The target is an MpsC domain-containing protein from Bacillales, annotated as part of a Na+-translocating, membrane potential-generating system. The site is mostly helical, with nonpolar residues such as Val47, Ile60, Leu64 and Phe68 among charged ones such as Glu48, Arg65 and Glu71. The binder is a 121-residue nanobody, and each chain is numbered sequentially, without an antibody numbering scheme. All structures and outcomes here are computed rather than measured, so real binding may differ.

Target sequence: MTRIVHTFNNLVRDVRKKHVGKGPDQITTRFVGSWAVCEMKGNMTSVEKFAIRNDEGKRIVRELRTTFVKEIYKESQIRSEIENVVDAKLITLFCDFDVELDIAVTVYVFDRPLGLDGDT

Starting nanobody sequence: EVQLVESGGGLVQAGGFLRLSCELRGSTSSIYIIAWFRQAPGKEREFVAGMFGDVKIFEFVKGRFTISRDNAKSTVYLQMSSLKPEDTAIYFCARIPGVFLFLDPSAYDYWGRGTQVTVSS

This is the structural model for those sequences.
């Protein structure tokens, strides 16, 4: 159970290291029924911190961050890796990014209860 | 092998229009930014505009340039309007396999050969 959360968080972190250049400073995942709720803090690169000096940059960074999450799980290899960790099929996800607080949240919705409630 | 092929450059009078094309060939991933940079004589390459999915990114040319994508042709277009002599530069298409280092030219792993845009007074 604890090993599954660790493996899940490593996958989430590694995807960001590969495609963004850094992973989050902190990542916390909770499993609730068929959901995985993943909170990430300290995500932003120095380029992004520079970009958010104005409202247009804030909009762009938020859109890039949310679009990235939705697009990355269309890649069959990446989708399969996350599904194998929890032994379930990913149906959909919901995500948002707060540029002011540097907090990202993704809720993964799977096709069955995961049996992982209470592990964090 | 990934290849970027620019076209559409040329000589145009001030106030005129051009459409640049950047065709991406050989990519095996959908997670990348395609961006246009420009380099005027004696200056550093500077970011102009880019796309990730449907997200459009502009730095210096807001309101005068439009970027768009034709996924069927794997092509990104830069529609340039109200051109000024200071837009004169070599325009390069480039790709980065991530999404968040788009302003840093050294983060781009593939570059086209460039297409010259010359705007006369």
């Amino acid at each position: 159970m604890t090993r599954i959360v660790h493996t899940f968080n490593n996958l989430v972190r590694d995807v960001r290291k590969k495609h963004v250049g850094k992973g989050p400073d902190q990542i916390t995942t909770r499993f609730v029924g068929s959901w995985a709720v993943c909170e990430m803090k300290g995500n932003m690169t120095s380029v992004e911190k520079f970009a958010i000096r104005n409202d247009e940059g804030k909009r762009i960074v938020r859109e890039l961050r949310t679009t990235f999450v939705k697009e990355i799980y269309k890649e069959s290899q990446i989708r399969s890796e996350i599904e194998n960790v929890v032994d379930a099929k990913l149906i959909t996800l919901f995500c948002d990014f707060d540029v002011e607080l540097d907090i990202a949240v993704t809720v993964y919705v799977f096709d069955r209860p995961l049996g992982l409630d209470g592990d964090t | 092998e990934v290849q970027l092929v620019e076209s559409g450059g040329g000589l145009v009078q001030a106030g005129g229009f051009l459409r640049l094309s950047c065709e991406l060939r050989g990519s095996t991933s959908s997670i990348y930014i395609i961006a246009w940079f420009r380099q005027a004589p004696g200056k550093e390459r500077e970011f102009v505009a880019g796309m990730f999915g449907d997200v459009k990114i502009f730095e210096f040319v807001k309101g005068r340039f439009t970027i768009s994508r034709d996924n069927a042709k794997s092509t990104v277009y830069l529609q340039m309007s109200s051109l000024k002599p200071e837009d004169t530069a070599i325009y390069f298409c480039a790709r980065i396999p991530g999404v968040f280092l788009f302003l840093d030219p050294s983060a781009y792993d593939y570059w086209g050969r460039g297409t010259q845009v010359t705007v006369s007074s």

At the start, the nanobody's CDR1 loop meets target Glu75 through Ser30, CDR2 lies along the helix bearing target Leu64, and CDR3 reaches target His19 and Val20. Each round alters the working design, the best so far, and is judged against it. Substitutions are always in the binder.

Round 1 combines p.Ile31His and p.Ile57Met, and the predicted verdict is destabilizing for binding. In CDR1, Ile31 lies against target His19, Phe68, Glu71, Ile72 and Glu75, while Ile57 in CDR2 meets target Ile60 and Leu64. The variant cannot be placed reliably. Both patches may prefer a branched aliphatic side chain, but the two effects cannot be separated.

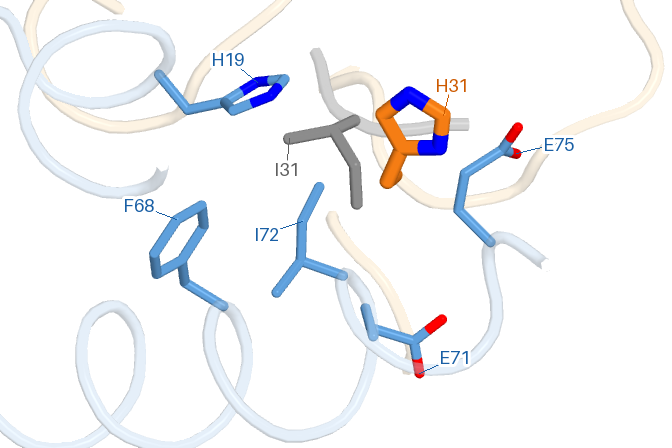
The p.Ile31His site near target His19, Phe68, Glu71, Ile72 and Glu75, with the old side chain gray, the new one orange and target residues blue. In every panel, a dashed line is a polar contact in that particular model; the text goes by what most predictions agree on, which may be fewer bonds.

In round 2, p.Gly98Ser with p.Phe102Asp lowers the predicted affinity. These CDR3 residues only graze the target, Gly98 at His19 and Phe102 at Leu64, and no dependable binding arrangement emerges for the variant. A carboxylate beside a leucine could be costly, although the serine may also contribute.

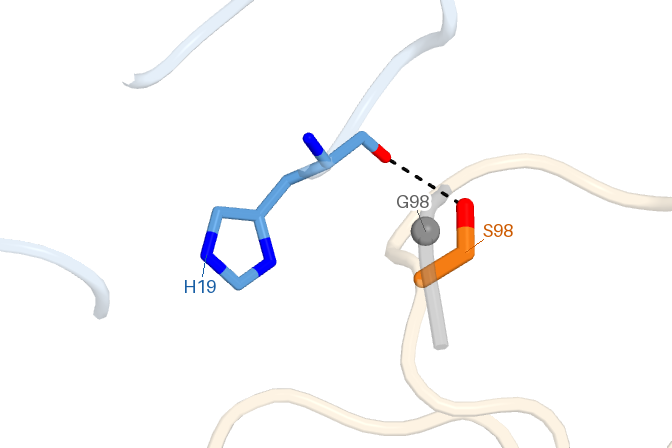
The p.Gly98Ser substitution beside target His19.

Round 3 tests p.Ser29Arg, which counts as a loss for predicted binding. Ser29 in CDR1 just brushes target Glu75. Arginine could in principle pair with that acid, yet the variant's placement is uncertain, and the contacts do not say why.

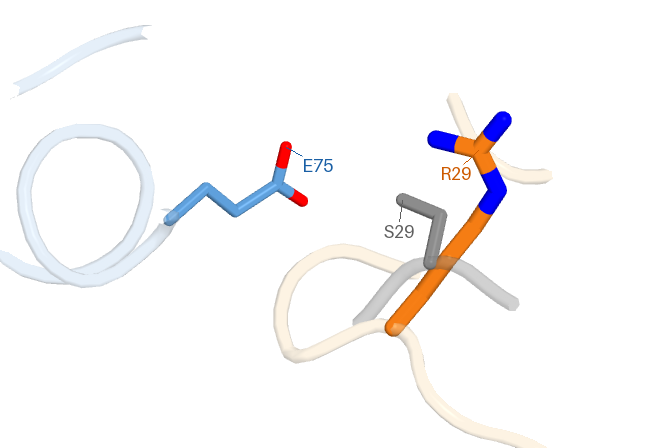
The p.Ser29Arg substitution beside target Glu75.

For p.Gly98Thr in round 4, the computed verdict is neutral. Threonine turns glycine's marginal contact with target His19 into a fuller one. The position evidently has room for a side chain, but this brings no clear gain, and glycine stays.

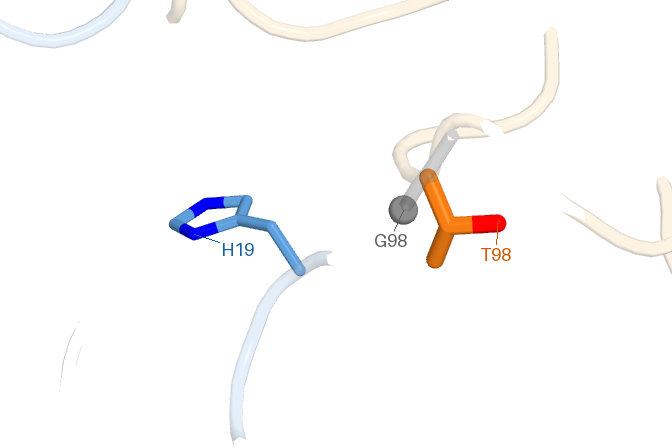
The p.Gly98Thr substitution beside target His19.

With p.Phe52Ile in round 5, modelled affinity decreases. The CDR2 phenylalanine spans target Leu64, Thr67, Phe68 and Glu71, whereas the isoleucine variant has no well-defined position on the target. Hydrophobicity alone seems insufficient where a broad, flat ring covers the helix.

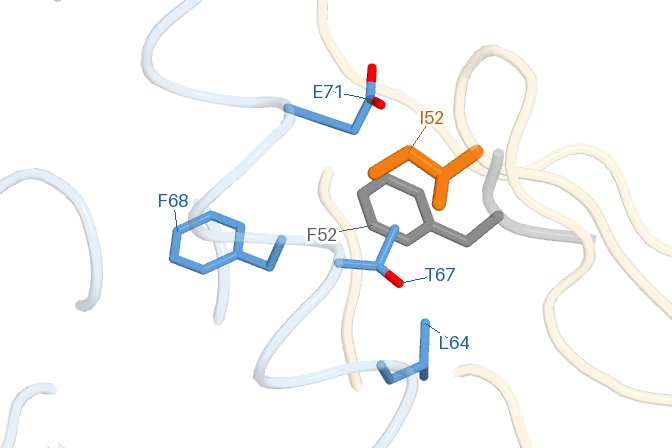
The p.Phe52Ile site with target Leu64, Thr67, Phe68 and Glu71.

Round 6, p.Leu101Gly, is best called a draw for predicted binding. Leu101 in CDR3 only skims target Val47, and glycine makes no lasting contact, so there is apparently little to lose. The working design is still the starting sequence.

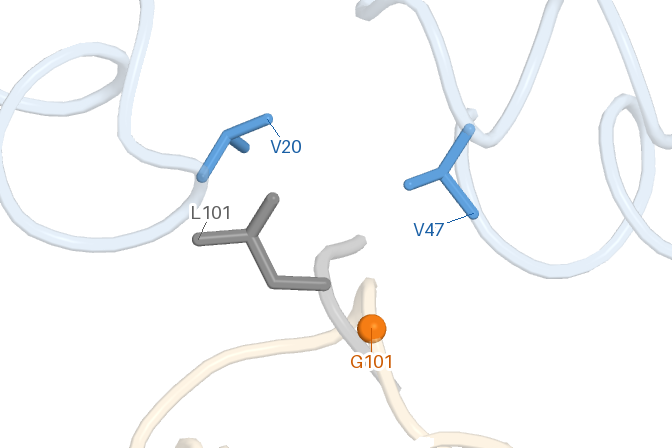
The p.Leu101Gly site near target Val20 and Val47.

Round 7 pairs p.Phe58Pro with p.Phe100His, and the predicted effect on binding is stabilizing. In CDR2, Phe58 has no persistent target contact, while proline rests on target Ile60. In CDR3, Phe100 lies against target Val20, Glu48, Leu64 and Arg65. Histidine keeps Val20, reaches Gly21 and hydrogen-bonds to the backbone of His19, which a phenyl ring cannot do. Either substitution could account for the gain, and both enter the working design.

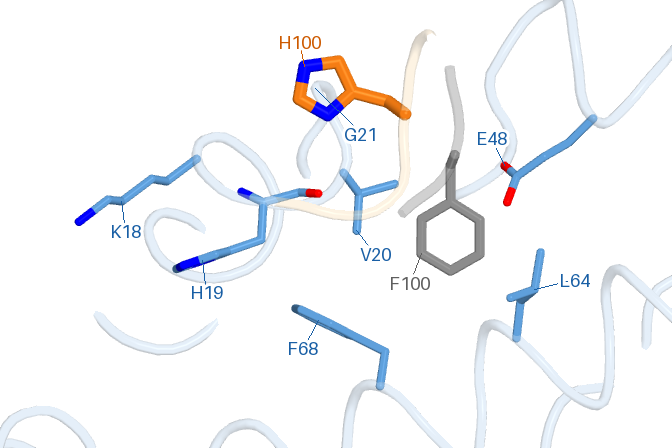
The p.Phe100His site among target His19, Val20, Gly21, Glu48, Leu64 and Phe68.

In round 8, the p.Val55Gln variant's predicted affinity falls sharply. Val55 in CDR2 sits on the target helix at Glu63, Leu64 and Thr67, and with glutamine the complex is no longer modelled convincingly. A long, polar side chain is probably a poor replacement for compact nonpolar packing.

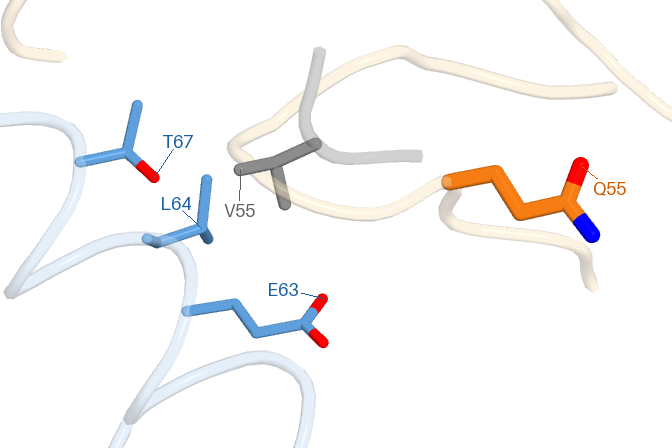
The p.Val55Gln variant overlaid on the earlier design's pose, near target Glu63, Leu64 and Thr67.

Round 9 introduces p.Gly98Lys, a large win for predicted binding. Where glycine hardly meets target His19, lysine lies along His19, Val20 and Gly21. Its long hydrocarbon stem plausibly covers surface that the shorter threonine cannot reach.

Its neighbors adjust as well. Binder Val99 loses its backbone hydrogen bond to target His19 and its contact with Val20. Binder His100 gives up its own bond to His19, forms one from its backbone to target Thr45, and settles against Glu48 and Arg65. The gain may therefore reflect the whole loop's new fit. Lys98 is carried forward.

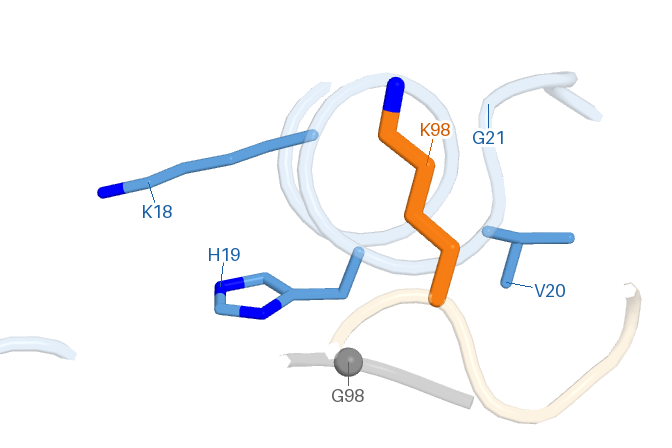
The p.Gly98Lys site with target Lys18, His19, Val20 and Gly21.

For p.Ile31Gly in round 10, the modelled verdict is strongly destabilizing. Ile31 now nestles against target Phe68, Glu71 and Ile72, and without its side chain the nanobody finds no reliable seat. This single change suggests that the nonpolar patch needs filling, consistent with round 1.

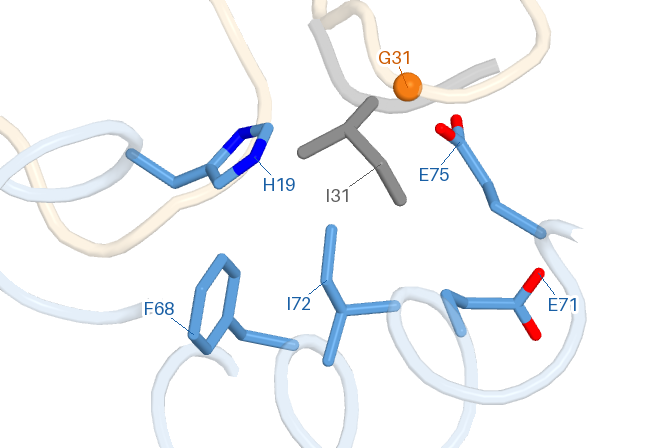
The p.Ile31Gly variant overlaid on the earlier design's pose, near target Phe68, Glu71 and Ile72.

In round 11, p.Leu101Ile markedly reduces predicted affinity. Leucine now contacts target Thr45, and isoleucine keeps that contact while adding Val47, so the contacts do not explain the result. Branching next to the backbone may strain the loop, a constraint that glycine does not impose.

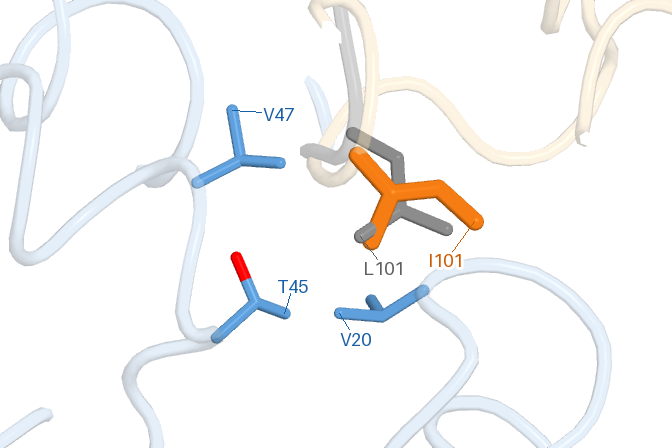
The p.Leu101Ile site near target Val20, Thr45 and Val47.

Round 12, p.Val55Ile, amounts to a tie in predicted binding. Valine at this stage touches target Glu63 and Thr67, and isoleucine extends to Leu64 too. Unlike glutamine, it preserves the branched, nonpolar character that this position seems to favor. Valine is retained.

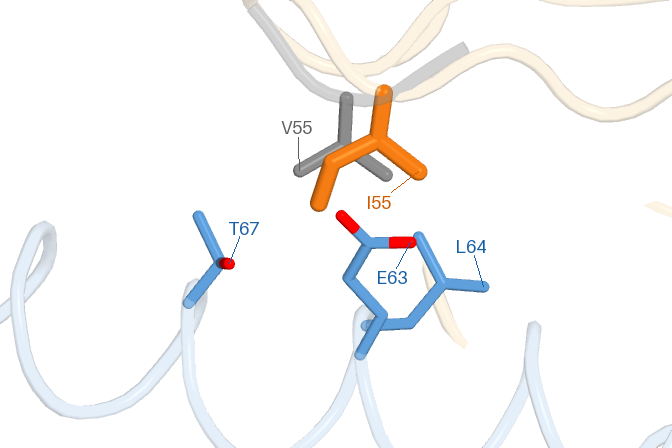
The p.Val55Ile site with target Glu63, Leu64 and Thr67.

Round 13 makes p.Phe52Gln, and the change is computed to be highly destabilizing for binding. Glutamine keeps target Leu64 but loses Thr67, Phe68 and Glu71. As with isoleucine, the likely problem is the missing aromatic surface.

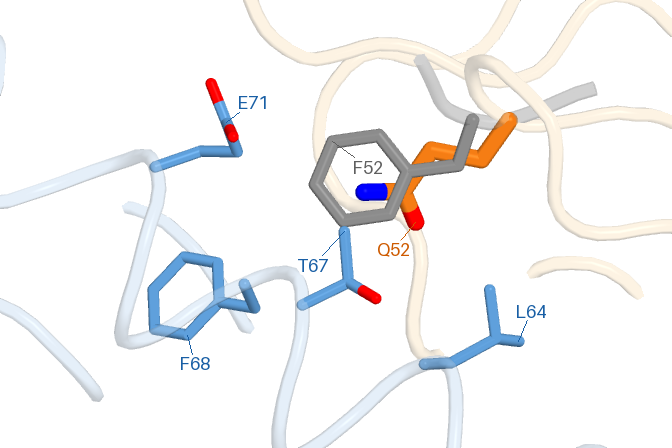
The p.Phe52Gln site with target Leu64, Thr67, Phe68 and Glu71.

With p.Asp104Arg in round 14, expected affinity drops steeply. Asp104 in CDR3 makes only glancing contact with target Val47, yet the arginine variant cannot be positioned with any certainty. So light a contact does not explain the loss, which might instead involve charge reversal or loop shape.

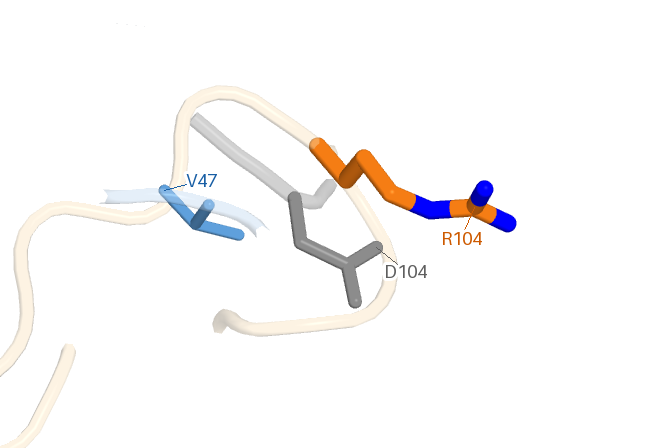
The p.Asp104Arg variant overlaid on the earlier design's pose, near target Val47.

Round 15 brings p.Phe102Trp, a winner for predicted binding. Phenylalanine now lies against target Val47 and Leu64. Tryptophan keeps both and adds Glu48, Ala51 and Ile60, so its larger ring system probably fills the mostly nonpolar space between the helices more completely. Trp102 joins the working design.

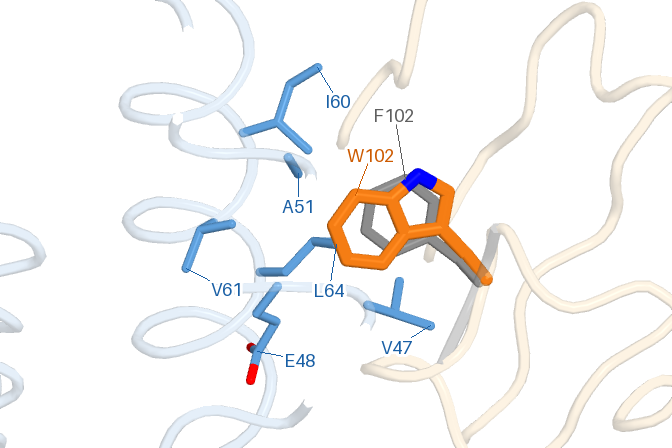
The p.Phe102Trp site among target Val47, Glu48, Ala51, Ile60, Val61 and Leu64.

For p.Leu101Arg in round 16, the predicted verdict is severely destabilizing. Leucine rests on target Thr45, while the arginine variant yields no trustworthy complex. A long, charged group may be hard to accommodate here. Glycine's earlier neutrality hints that avoiding interference matters more than making contact, although it was tested before the loop adjusted.

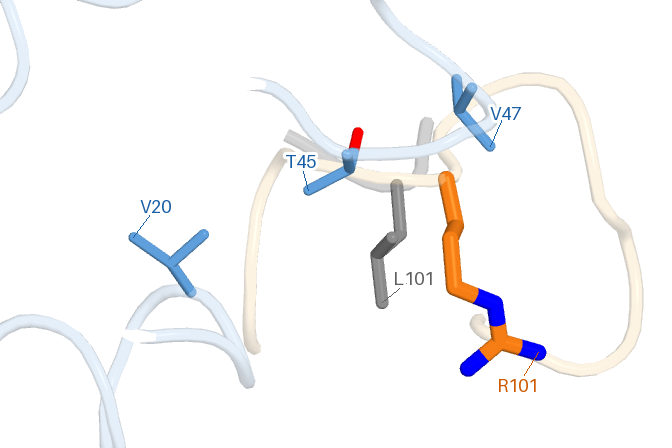
The p.Leu101Arg variant overlaid on the earlier design's pose, near target Val20, Thr45 and Val47.

In round 17, p.Phe52Leu with p.Leu103Ile greatly decreases modelled affinity. Leu52 holds target Leu64 and Thr67 but misses Phe68 and Glu71. In CDR3, Leu103 lies on target Val47 and Phe50, whereas isoleucine makes no stable contact. Binder Val99 and His100 gain hydrogen bonds to the target backbone, but Lys98 leaves target Val20 and Gly21, and Ile57 leaves target Ile60. The result agrees with the other replacements of Phe52, though Ile103 may share responsibility.

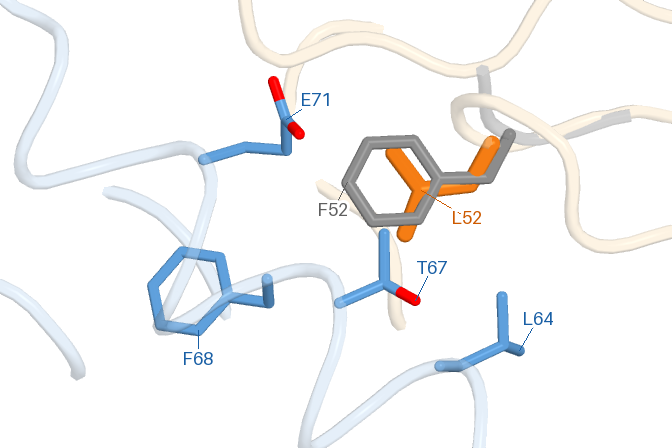
The p.Phe52Leu site with target Leu64, Thr67, Phe68 and Glu71.

Round 18 combines p.Val99Leu and p.Trp102Leu, a heavy loss for predicted binding. Val99 lightly touches target His19, Leu64 and Phe68, and leucine there forms a backbone hydrogen bond with His19. Leu102 sustains none of tryptophan's contacts. The nanobody shifts, gaining contacts that include a hydrogen bond from Ser29 to target Glu75, but Ile31, Ile57 and Lys98 lose target Phe68, Ile60 and Val20, respectively. Removing the large ring is a plausible cause, although neither substitution is tested alone.

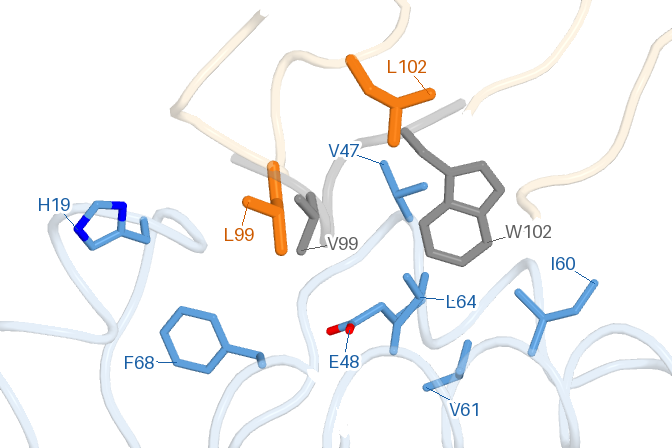
The p.Val99Leu and p.Trp102Leu sites among target His19, Val47, Glu48, Ile60, Leu64 and Phe68.

The best design overall is the one from round 15, carrying p.Phe58Pro, p.Gly98Lys, p.Phe100His and p.Phe102Trp. Its interface is modelled with confidence, and its predicted binding is far better than that of the starting nanobody.

Final nanobody sequence: EVQLVESGGGLVQAGGFLRLSCELRGSTSSIYIIAWFRQAPGKEREFVAGMFGDVKIPEFVKGRFTISRDNAKSTVYLQMSSLKPEDTAIYFCARIPKVHLWLDPSAYDYWGRGTQVTVSS

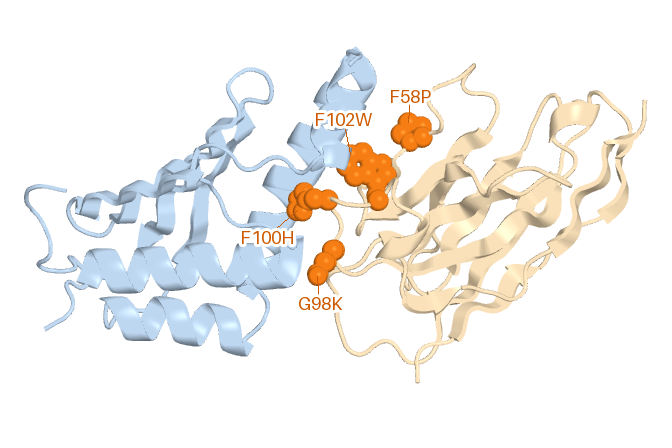
The final complex, with the target pale blue, the binder pale orange and side chains that differ from the start as orange spheres.

For this target, the predictions favor broad, largely nonpolar coverage of the helices. Binder position 52 does best with phenylalanine across target Leu64 to Glu71, and position 102 with tryptophan between target Val47 and Leu64. Branched aliphatic side chains suit position 31, beside target Phe68 and Ile72, and position 55, beside target Thr67. At position 98, the long lysine side chain is favored along target His19 to Gly21.

Binder His100 and Pro58 are supported only as a pair. The rest of the modelled interface includes Ser30 hydrogen-bonded to target Glu75, Ile57 and framework Phe60 against target Ile60, and Leu103 on target Val47 and Phe50.

The predictions argue against replacing the ring at 52, removing the side chain at 31, placing glutamine at 55 or isoleucine at 101, and introducing arginine at 29, 101 or 104. An added contact or hydrogen bond is no guarantee of better predicted binding, especially when packing elsewhere is lost.